# Mutating a minibinder against a MaoC family dehydratase

The target, a MaoC family dehydratase from Actinomycetota: MTTIDLSSVDVLAGLAGVEHGPTGWLTLTQDRIDTFAAITEDRQWIHVDPVRAAAGPFGGTIGHGYFTLSLVAHWIYELFPLPDGVTSINYGLNKVRFPAPVPVGSRLRMTATVQSFTPFDDGADAVIRCVIELAGAPKPACVAEPVLRLVRAV

The starting design, a 93-residue minibinder: GKLSPEERKEKRKENKKDAYKTLRTMFRKNKKVKEKYGEEFALSDDEMKEGLLIYFQKMFGVEEEWPSPDDPEERDRALRKLVKKVKKEVEAE

Structure prediction before any mutation:
């Protein structure tokens, strides 16, 4: 497993372009959808009403795109464990897309590729391209580019 | 990846056919929901339109151009017309 080394741009460039993963699978249960709907107050029938959604365009409920995006935080440190003395700040996101809807019961997993590092005096910003796979689908559930701000605690 | 004007027109036509088939399936399933659970649990005509709009947003994207963002009243009119048409067709089955 590759540990991120903030000591040089050449070492960080060696990480770029290498795909990590996949993670294990996570199943999107109706309980997970209902919980996310409750805490975000996004209770549209297509997410939380299985009876209406059974007649809907996807034959059942679907997850929220933002729930799928949130799984980046679940998996990213599994794929890129930080060395001691490095703190990661969730600085932002560049591009995010949701190419496929995620039906209830779907299995999701992630791969990730370091896209770039931008060093600065006391750390670096890492852009990581994350692809969340939807099992059995031709398109991913989510493609996202988180920006992690990595800071040395020296 | 950017489609030519001719390719976009053909894709839009295919998307409309897919939307029509999807809506037929929705009305058939809605009939079964009404029979099993009662009318209050079935999708209303407005919910059918909403469901089809969600389908368009997920399947067509901004780049697919149907319904057009620049003419929201024309889009709404077309969707309502399609919902009414398909409802009558499925009810006649």
């Amino acid at each position: 497993m590759t540990t991120i080394d903030l000591s040089s741009v050449d070492v960080l460039a060696g990480l770029a372009g290498v795909e990590h993963g996949p993670t294990g699978w996570l199943t999107l249960t109706q309980d997970r959808i209902d919980t996310f709907a409750a805490i975000t107050e996004d209770r549209q029938w297509i997410h939380v009403d299985p009876v209406r959604a059974a007649a809907g365009p996807f034959g059942g409920t679907i997850g929220h795109g933002y729930f799928t995006l949130s799984l980046v935080a679940h998996w990213i440190y599994e794929l890129f464990p930080l060395p001691d003395g490095v703190t990661s700040i969730n600085y932002g996101l560049n591009k995010v897309r949701f190419p496929a809807p995620v039906p209830v019961g779907s299995r999701l997993r992630m791969t990730a590729t370091v896209q770039s590092f931008t060093p600065f005096d006391d750390g670096a910003d890492a852009v990581i391209r994350c692809v969340i796979e939807l099992a059995g689908a031709p398109k991913p559930a989510c493609v996202a580019e988180p920006v992690l701000r990595l800071v040395r605690a020296v | 990846g950017k489609l030519s004007p001719e390719e976009r027109k053909e894709k839009r036509k295919e998307n409309k056919k897919d939307a029509y088939k999807t809506l037929r399936t929705m009305f058939r399933k809605n009939k079964k929901v009404k029979e099993k659970y009662g009318e209050e649990f079935a999708l209303s005509d407005d919910e059918m339109k909403e469901g089809l709009l969600i389908y368009f947003q997920k399947m067509f994207g901004v780049e697919e151009e149907w319904p057009s963002p620049d003419d929201p009243e024309e889009r709404d009119r077309a969707l309502r017309k399609l919902v009414k048409k398909v409802k009558k067709e499925v009810e006649a089955e």

The binder's first two helices and their connecting loop cover a patch of the target that includes helical W45, I46, V51, R52 and A55, and loop residues Q44, G56, P57 and F58. The surface is largely nonpolar, with R52 supplying a positive charge.

Each round mutates the working design, the best so far. Every structure and binding outcome here comes from computation, not measurement.

## Round 1

Problem: Would ordering L43M get us a better binder?

Solution: No, the prediction is a worse one. The binder's loop residue L43 rests against target W45, R52 and A55, and with methionine the complex cannot be modelled reliably. A flexible, unbranched chain may fill this spot less snugly.

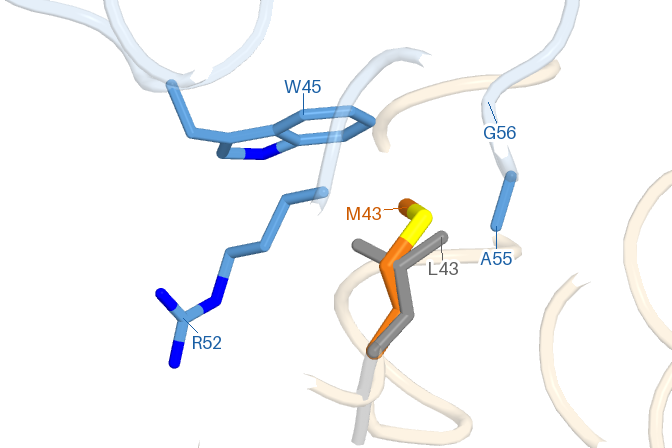
L43M overlaid on the earlier pose, with the old side chain gray, the new one orange, and target W45, R52, A55 and G56 blue. In every panel, a dashed line is a polar contact in that particular model; the discussion ignores those that don't recur across predictions.

## Round 2

Problem: Suppose M26S+E50R were present. Would the binder be poorer?

Solution: Yes, it is predicted to be poorer, with no dependable binding mode. Binder M26, in helix 1, covers target G56 and P57, while E50, in helix 2, hydrogen bonds to target Q44 and W45. Serine removes nonpolar surface and arginine reverses a charge. Either could be responsible.

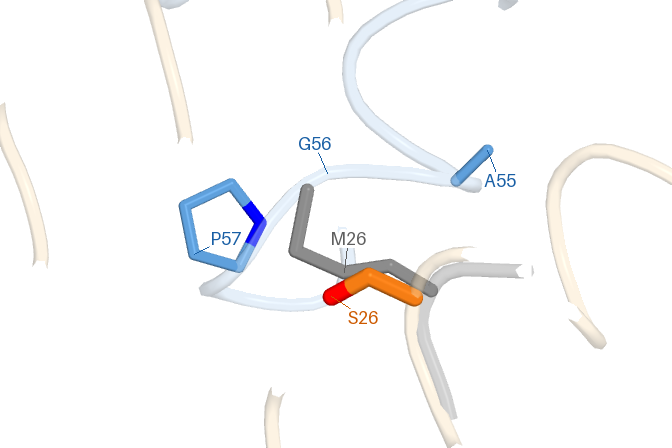
M26S overlaid on the earlier pose, near target A55, G56 and P57.

## Round 3

Problem: Does binding get worse or better with E40D+E47R?

Solution: Worse, the prediction says, and the binder's placement becomes uncertain. Both original residues hold target R52, loop residue E40 through a backbone hydrogen bond and helix 2's E47 through a salt bridge. Arginine facing arginine probably repels, though E40D may contribute.

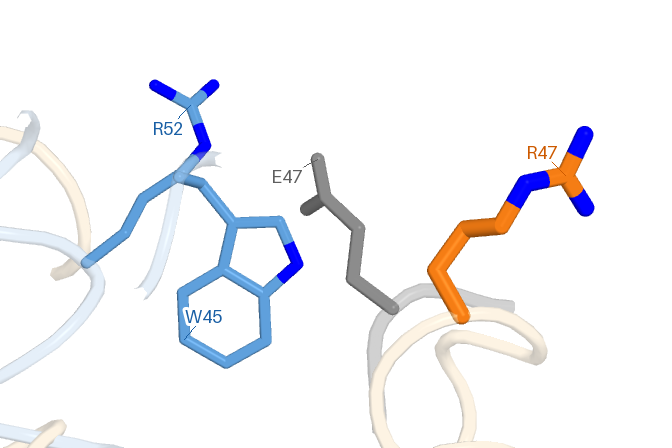
E47R overlaid on the earlier pose, beside target W45 and R52.

## Round 4

Problem: What does M26F do to binding?

Solution: It impairs predicted binding, leaving no trustworthy pose. Phenylalanine keeps the position nonpolar, but a rigid ring may not settle over target G56 and P57 as methionine can.

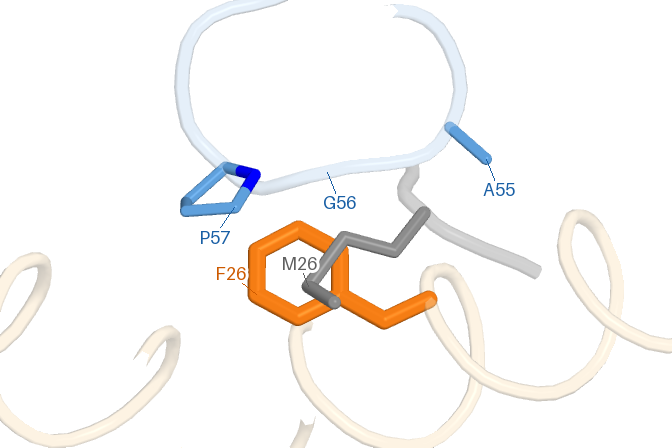
M26F near target A55, G56 and P57.

## Round 5

Problem: Suppose someone swapped in L43E. Would that be an upgrade?

Solution: No, a predicted downgrade, with no clear docking position. Glutamate could in principle pair with target R52, but it also puts charge where leucine touches W45 and A55. Nonpolar packing seems to matter more here.

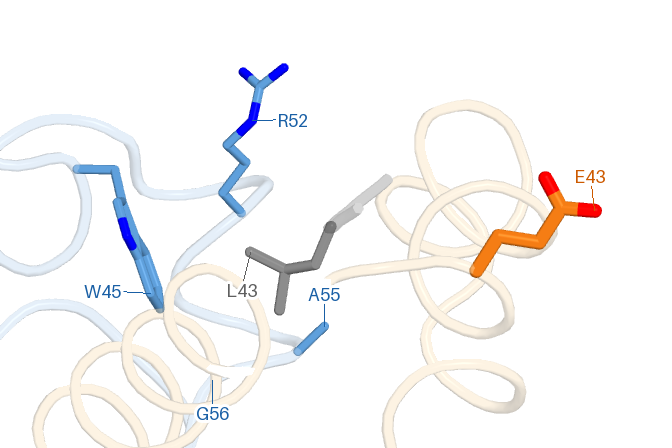
L43E overlaid on the earlier pose, among target W45, R52, A55 and G56.

## Round 6

Problem: True or false: E47Y changes binding very little?

Solution: False; computed binding deteriorates and the pose is in doubt. Neutral tyrosine cannot make glutamate's salt bridge to target R52, which is the likely cost.

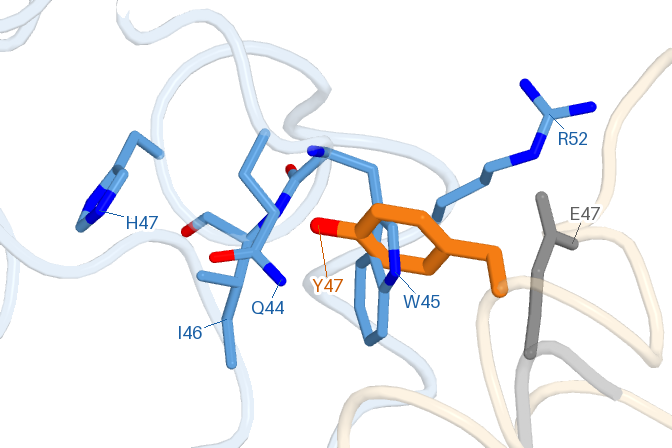
E47Y overlaid on the earlier pose, near target Q44, W45, I46, H47 and R52.

## Round 7

Problem: Would ordering E50M give us a better binder?

Solution: No, it is expected to bind worse, and no convincing complex emerges. Methionine is a poor substitute for glutamate's hydrogen bonds to target Q44 and W45, suggesting that this position needs a suitable polar tip.

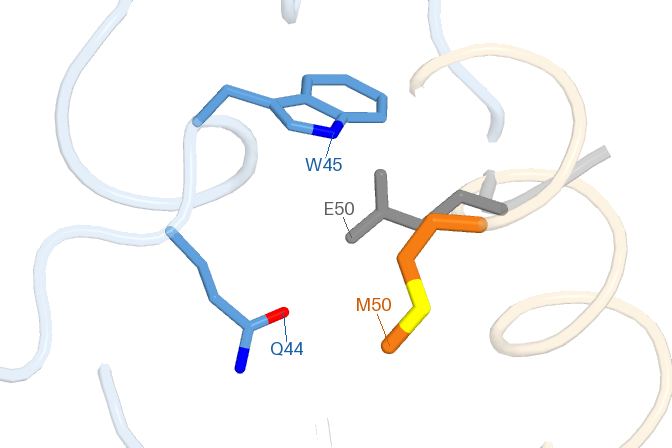
E50M beside target Q44 and W45.

## Round 8

Problem: Suppose L43I were present. Would binding be poorer?

Solution: Yes, poorer in the prediction, with the binding mode unresolved. Isoleucine matches leucine in size and greasiness but branches closer to the backbone. The spot between target W45, R52 and A55 apparently selects for shape too.

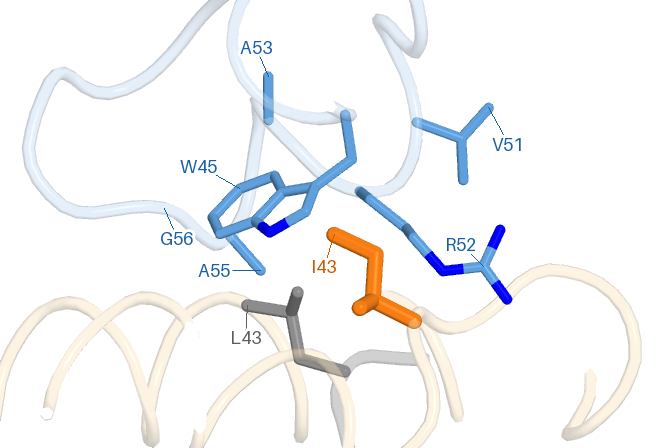
L43I overlaid on the earlier pose, among target W45, V51, R52, A53, A55 and G56.

## Round 9

Problem: Is binding worse or better with M26Q+I54G?

Solution: Most likely worse, as the prediction finds no secure placement. Glutamine brings a polar group to target G56 and P57. Glycine removes the side chain that binder I54 lays against target I46 and F58, and may loosen helix 2. Their effects cannot be separated.

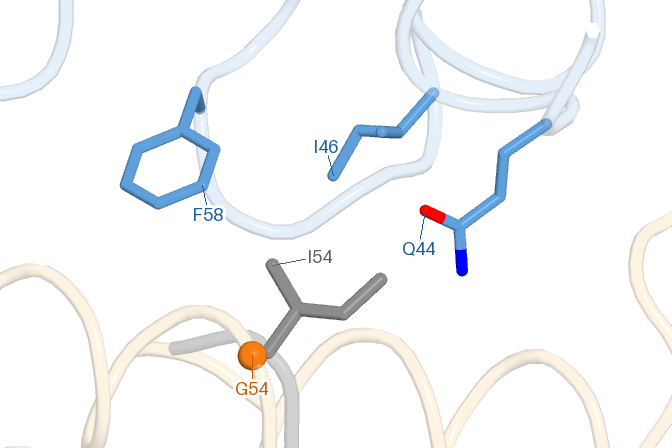
I54G overlaid on the earlier pose, near target Q44, I46 and F58.

## Round 10

Problem: How does K29V+V33T affect binding?

Solution: It weakens modelled binding, and the arrangement becomes unreliable. In helix 1, binder K29 leans on target A55, while V33 only grazes V51 and A55. Valine may lack lysine's reach, or threonine may be too polar for its neighbours.

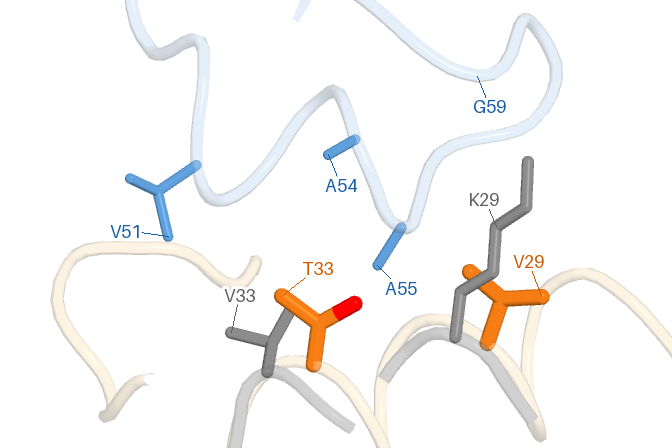
K29V+V33T overlaid on the earlier pose, near target V51, A54, A55 and G59.

## Round 11

Problem: Would swapping in G51I be an upgrade?

Solution: No, a computed downgrade, without a credible pose. Binder G51, in helix 2, just brushes target W45 and P57. That light contact need not mean spare room, and isoleucine may push the surfaces apart. The working design is still the starting sequence.

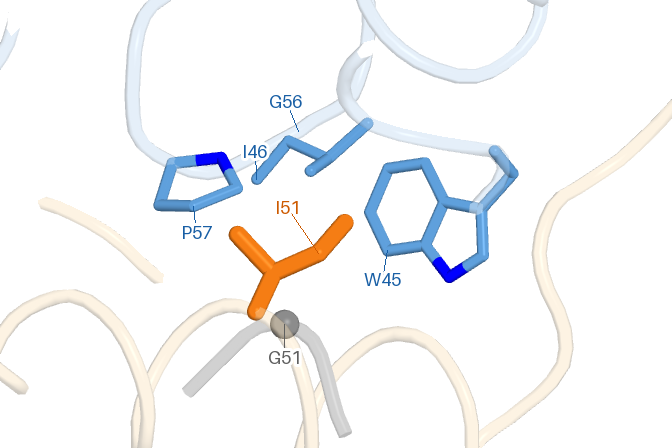
G51I overlaid on the earlier pose, near target W45, I46, G56 and P57.

## Round 12

Problem: True or false: K58F makes little difference to binding?

Solution: False; predicted binding improves greatly. Binder K58, in helix 2, touches only the target's F58. The new phenylalanine keeps that contact, extends onto the target's P99, A100 and P101 loop, and gains a backbone hydrogen bond to target K139. Proline and alanine offer good nonpolar surfaces for an aromatic ring, which plausibly explains the gain. K58F joins the working design.

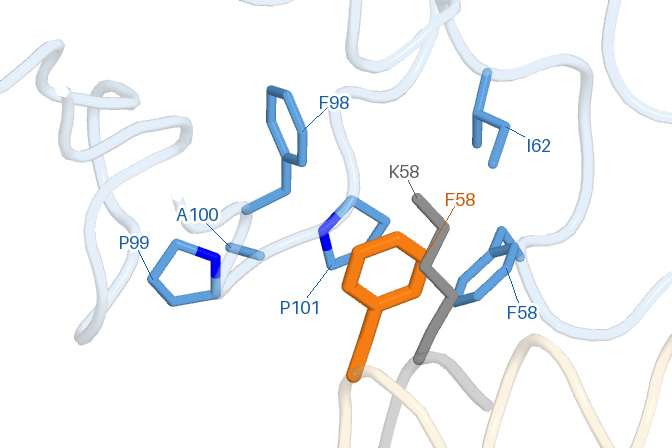
K58F among target F58, I62, F98, P99, A100 and P101.

## Round 13

Problem: Would ordering L43H on top of K58F give us a better binder?

Solution: No, the predicted binder is far worse. Histidine keeps leucine's contacts with target W45, R52 and A55 and adds a hydrogen bond to R52's backbone. Elsewhere, binder F41 settles against target V51, while binder E47 loses the packing on W45 that it has in the working design. These changes don't clearly explain so large a drop, though a flat, polar ring may fit less well than leucine.

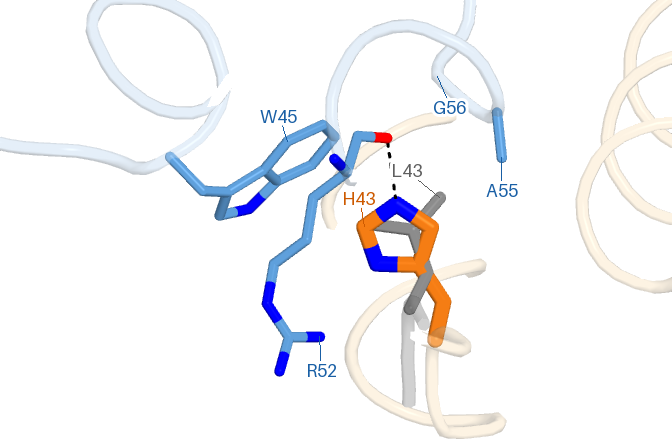
L43H among target W45, R52, A55 and G56.

## Round 14

Problem: Suppose A42D+E47L were present. Would the binder be poorer?

Solution: Yes, much poorer by prediction, with no well-defined complex. Binder A42, in the loop, only skims target R52, whereas E47 forms the salt bridge and lies against W45. Leucine cannot keep that bridge, and an aspartate nearby does not appear to compensate. A42D could also carry its own cost.

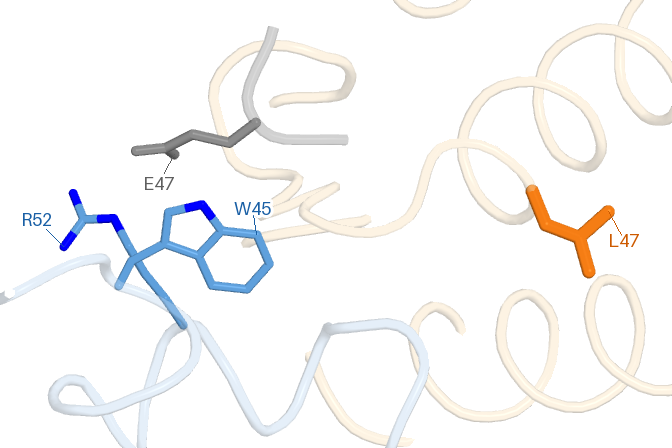
E47L overlaid on the earlier pose, beside target W45 and R52.

## Round 15

Problem: Does binding get worse or better with E50Y+I54K?

Solution: Far worse, the prediction says, and the docking is uncertain. Tyrosine puts a bulky ring where glutamate hydrogen bonds to target Q44 and W45, and lysine brings charge to the nonpolar target I46 and F58. Both are plausible culprits.

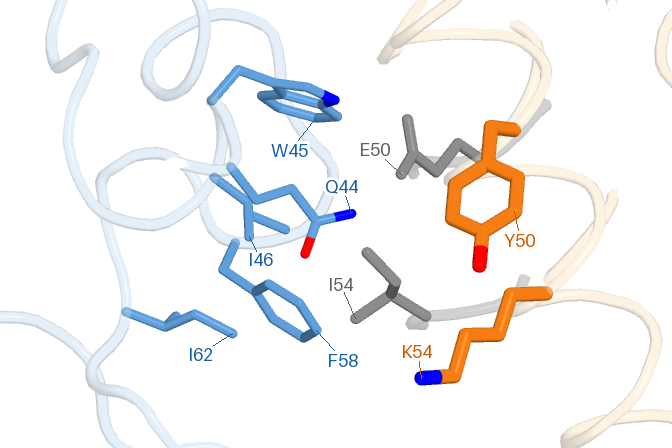
E50Y+I54K overlaid on the earlier pose, near target Q44, W45, I46, F58 and I62.

## Round 16

Problem: What does F41K+E50Q do to binding?

Solution: It enhances predicted binding. Binder position 41, in the loop, makes only glancing contact with target V51 and R52 as either residue. Q50 keeps the hydrogen bond to target W45 and gives up the one to Q44.

The contacts don't explain the gain, and neither mutation is tested alone. Still, glutamine preserves glutamate's shape and hydrogen bonding ability, so a negative charge at 50 appears dispensable. Both mutations join K58F in the working design.

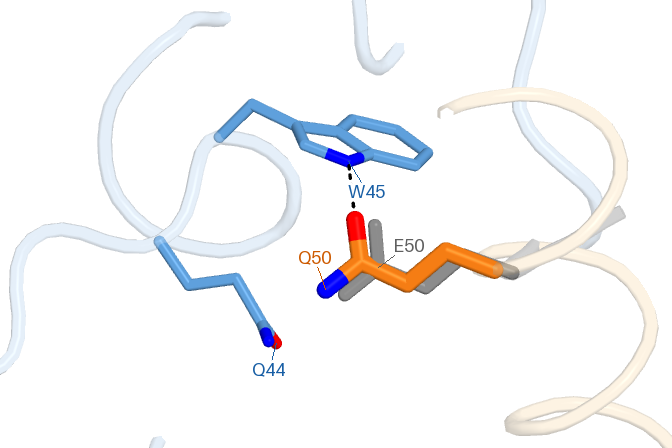
E50Q beside target Q44 and W45.

## Round 17

Problem: Suppose someone swapped E47Y into this working design. Would that be an upgrade?

Solution: No, a large predicted downgrade. Tyrosine rests against target W45 and R52, but the salt bridge disappears and the binder shifts position. As round 6 suggests, packing seems unable to replace the charge pair.

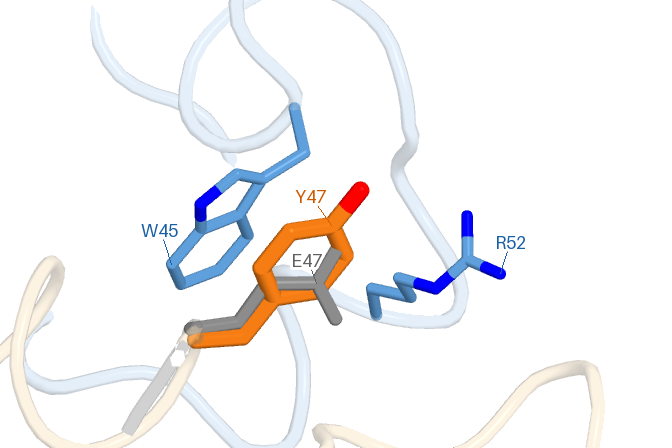
E47Y beside target W45 and R52.

## What this target wants

The best design overall carries F41K+E50Q+K58F. It is predicted to bind far better than the start, with a confidently modelled interface.

The final sequence: GKLSPEERKEKRKENKKDAYKTLRTMFRKNKKVKEKYGEEKALSDDEMKQGLLIYFQFMFGVEEEWPSPDDPEERDRALRKLVKKVKKEVEAE

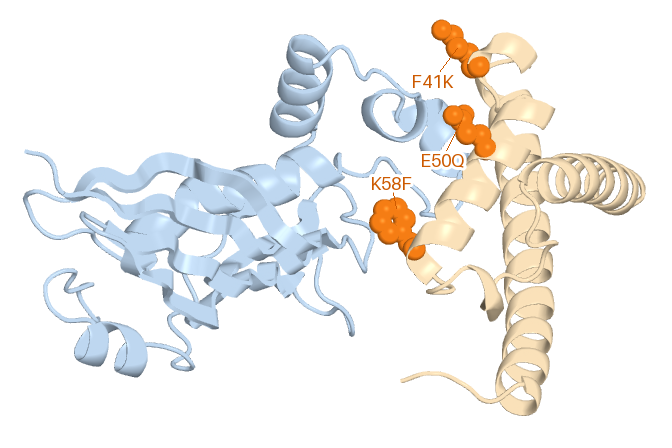
The final complex, with the target pale blue, the binder pale orange and the side chains that differ from the start as orange spheres.

The predictions favor an aromatic ring at binder position 58, the largest gain, though phenylalanine is the only replacement tried. In the final model it lies on target F98, P99, A100 and P101 and keeps the backbone hydrogen bond to K139, while binder I54 and Y55 cover the target's F58.

Around target W45 and R52, they favor leucine at binder 43 and glutamate at 47, supported by backbone hydrogen bonds from binder E40 and A42 to R52. Position 50 suits a side chain that can hydrogen bond to W45, with glutamine, alongside K41, faring best.

Along target A55, G56 and P57, the predictions favor keeping the binder's flexible M26 and leaving G51 small. Binder K29, V33 and I54 also look worth keeping, although they are only ever changed in pairs with another mutation.

The changes to avoid, on this computed evidence, are removing the negative charge at 47, crowding 26 or 51, putting methionine at 50, and replacing L43, even with a close chemical relative.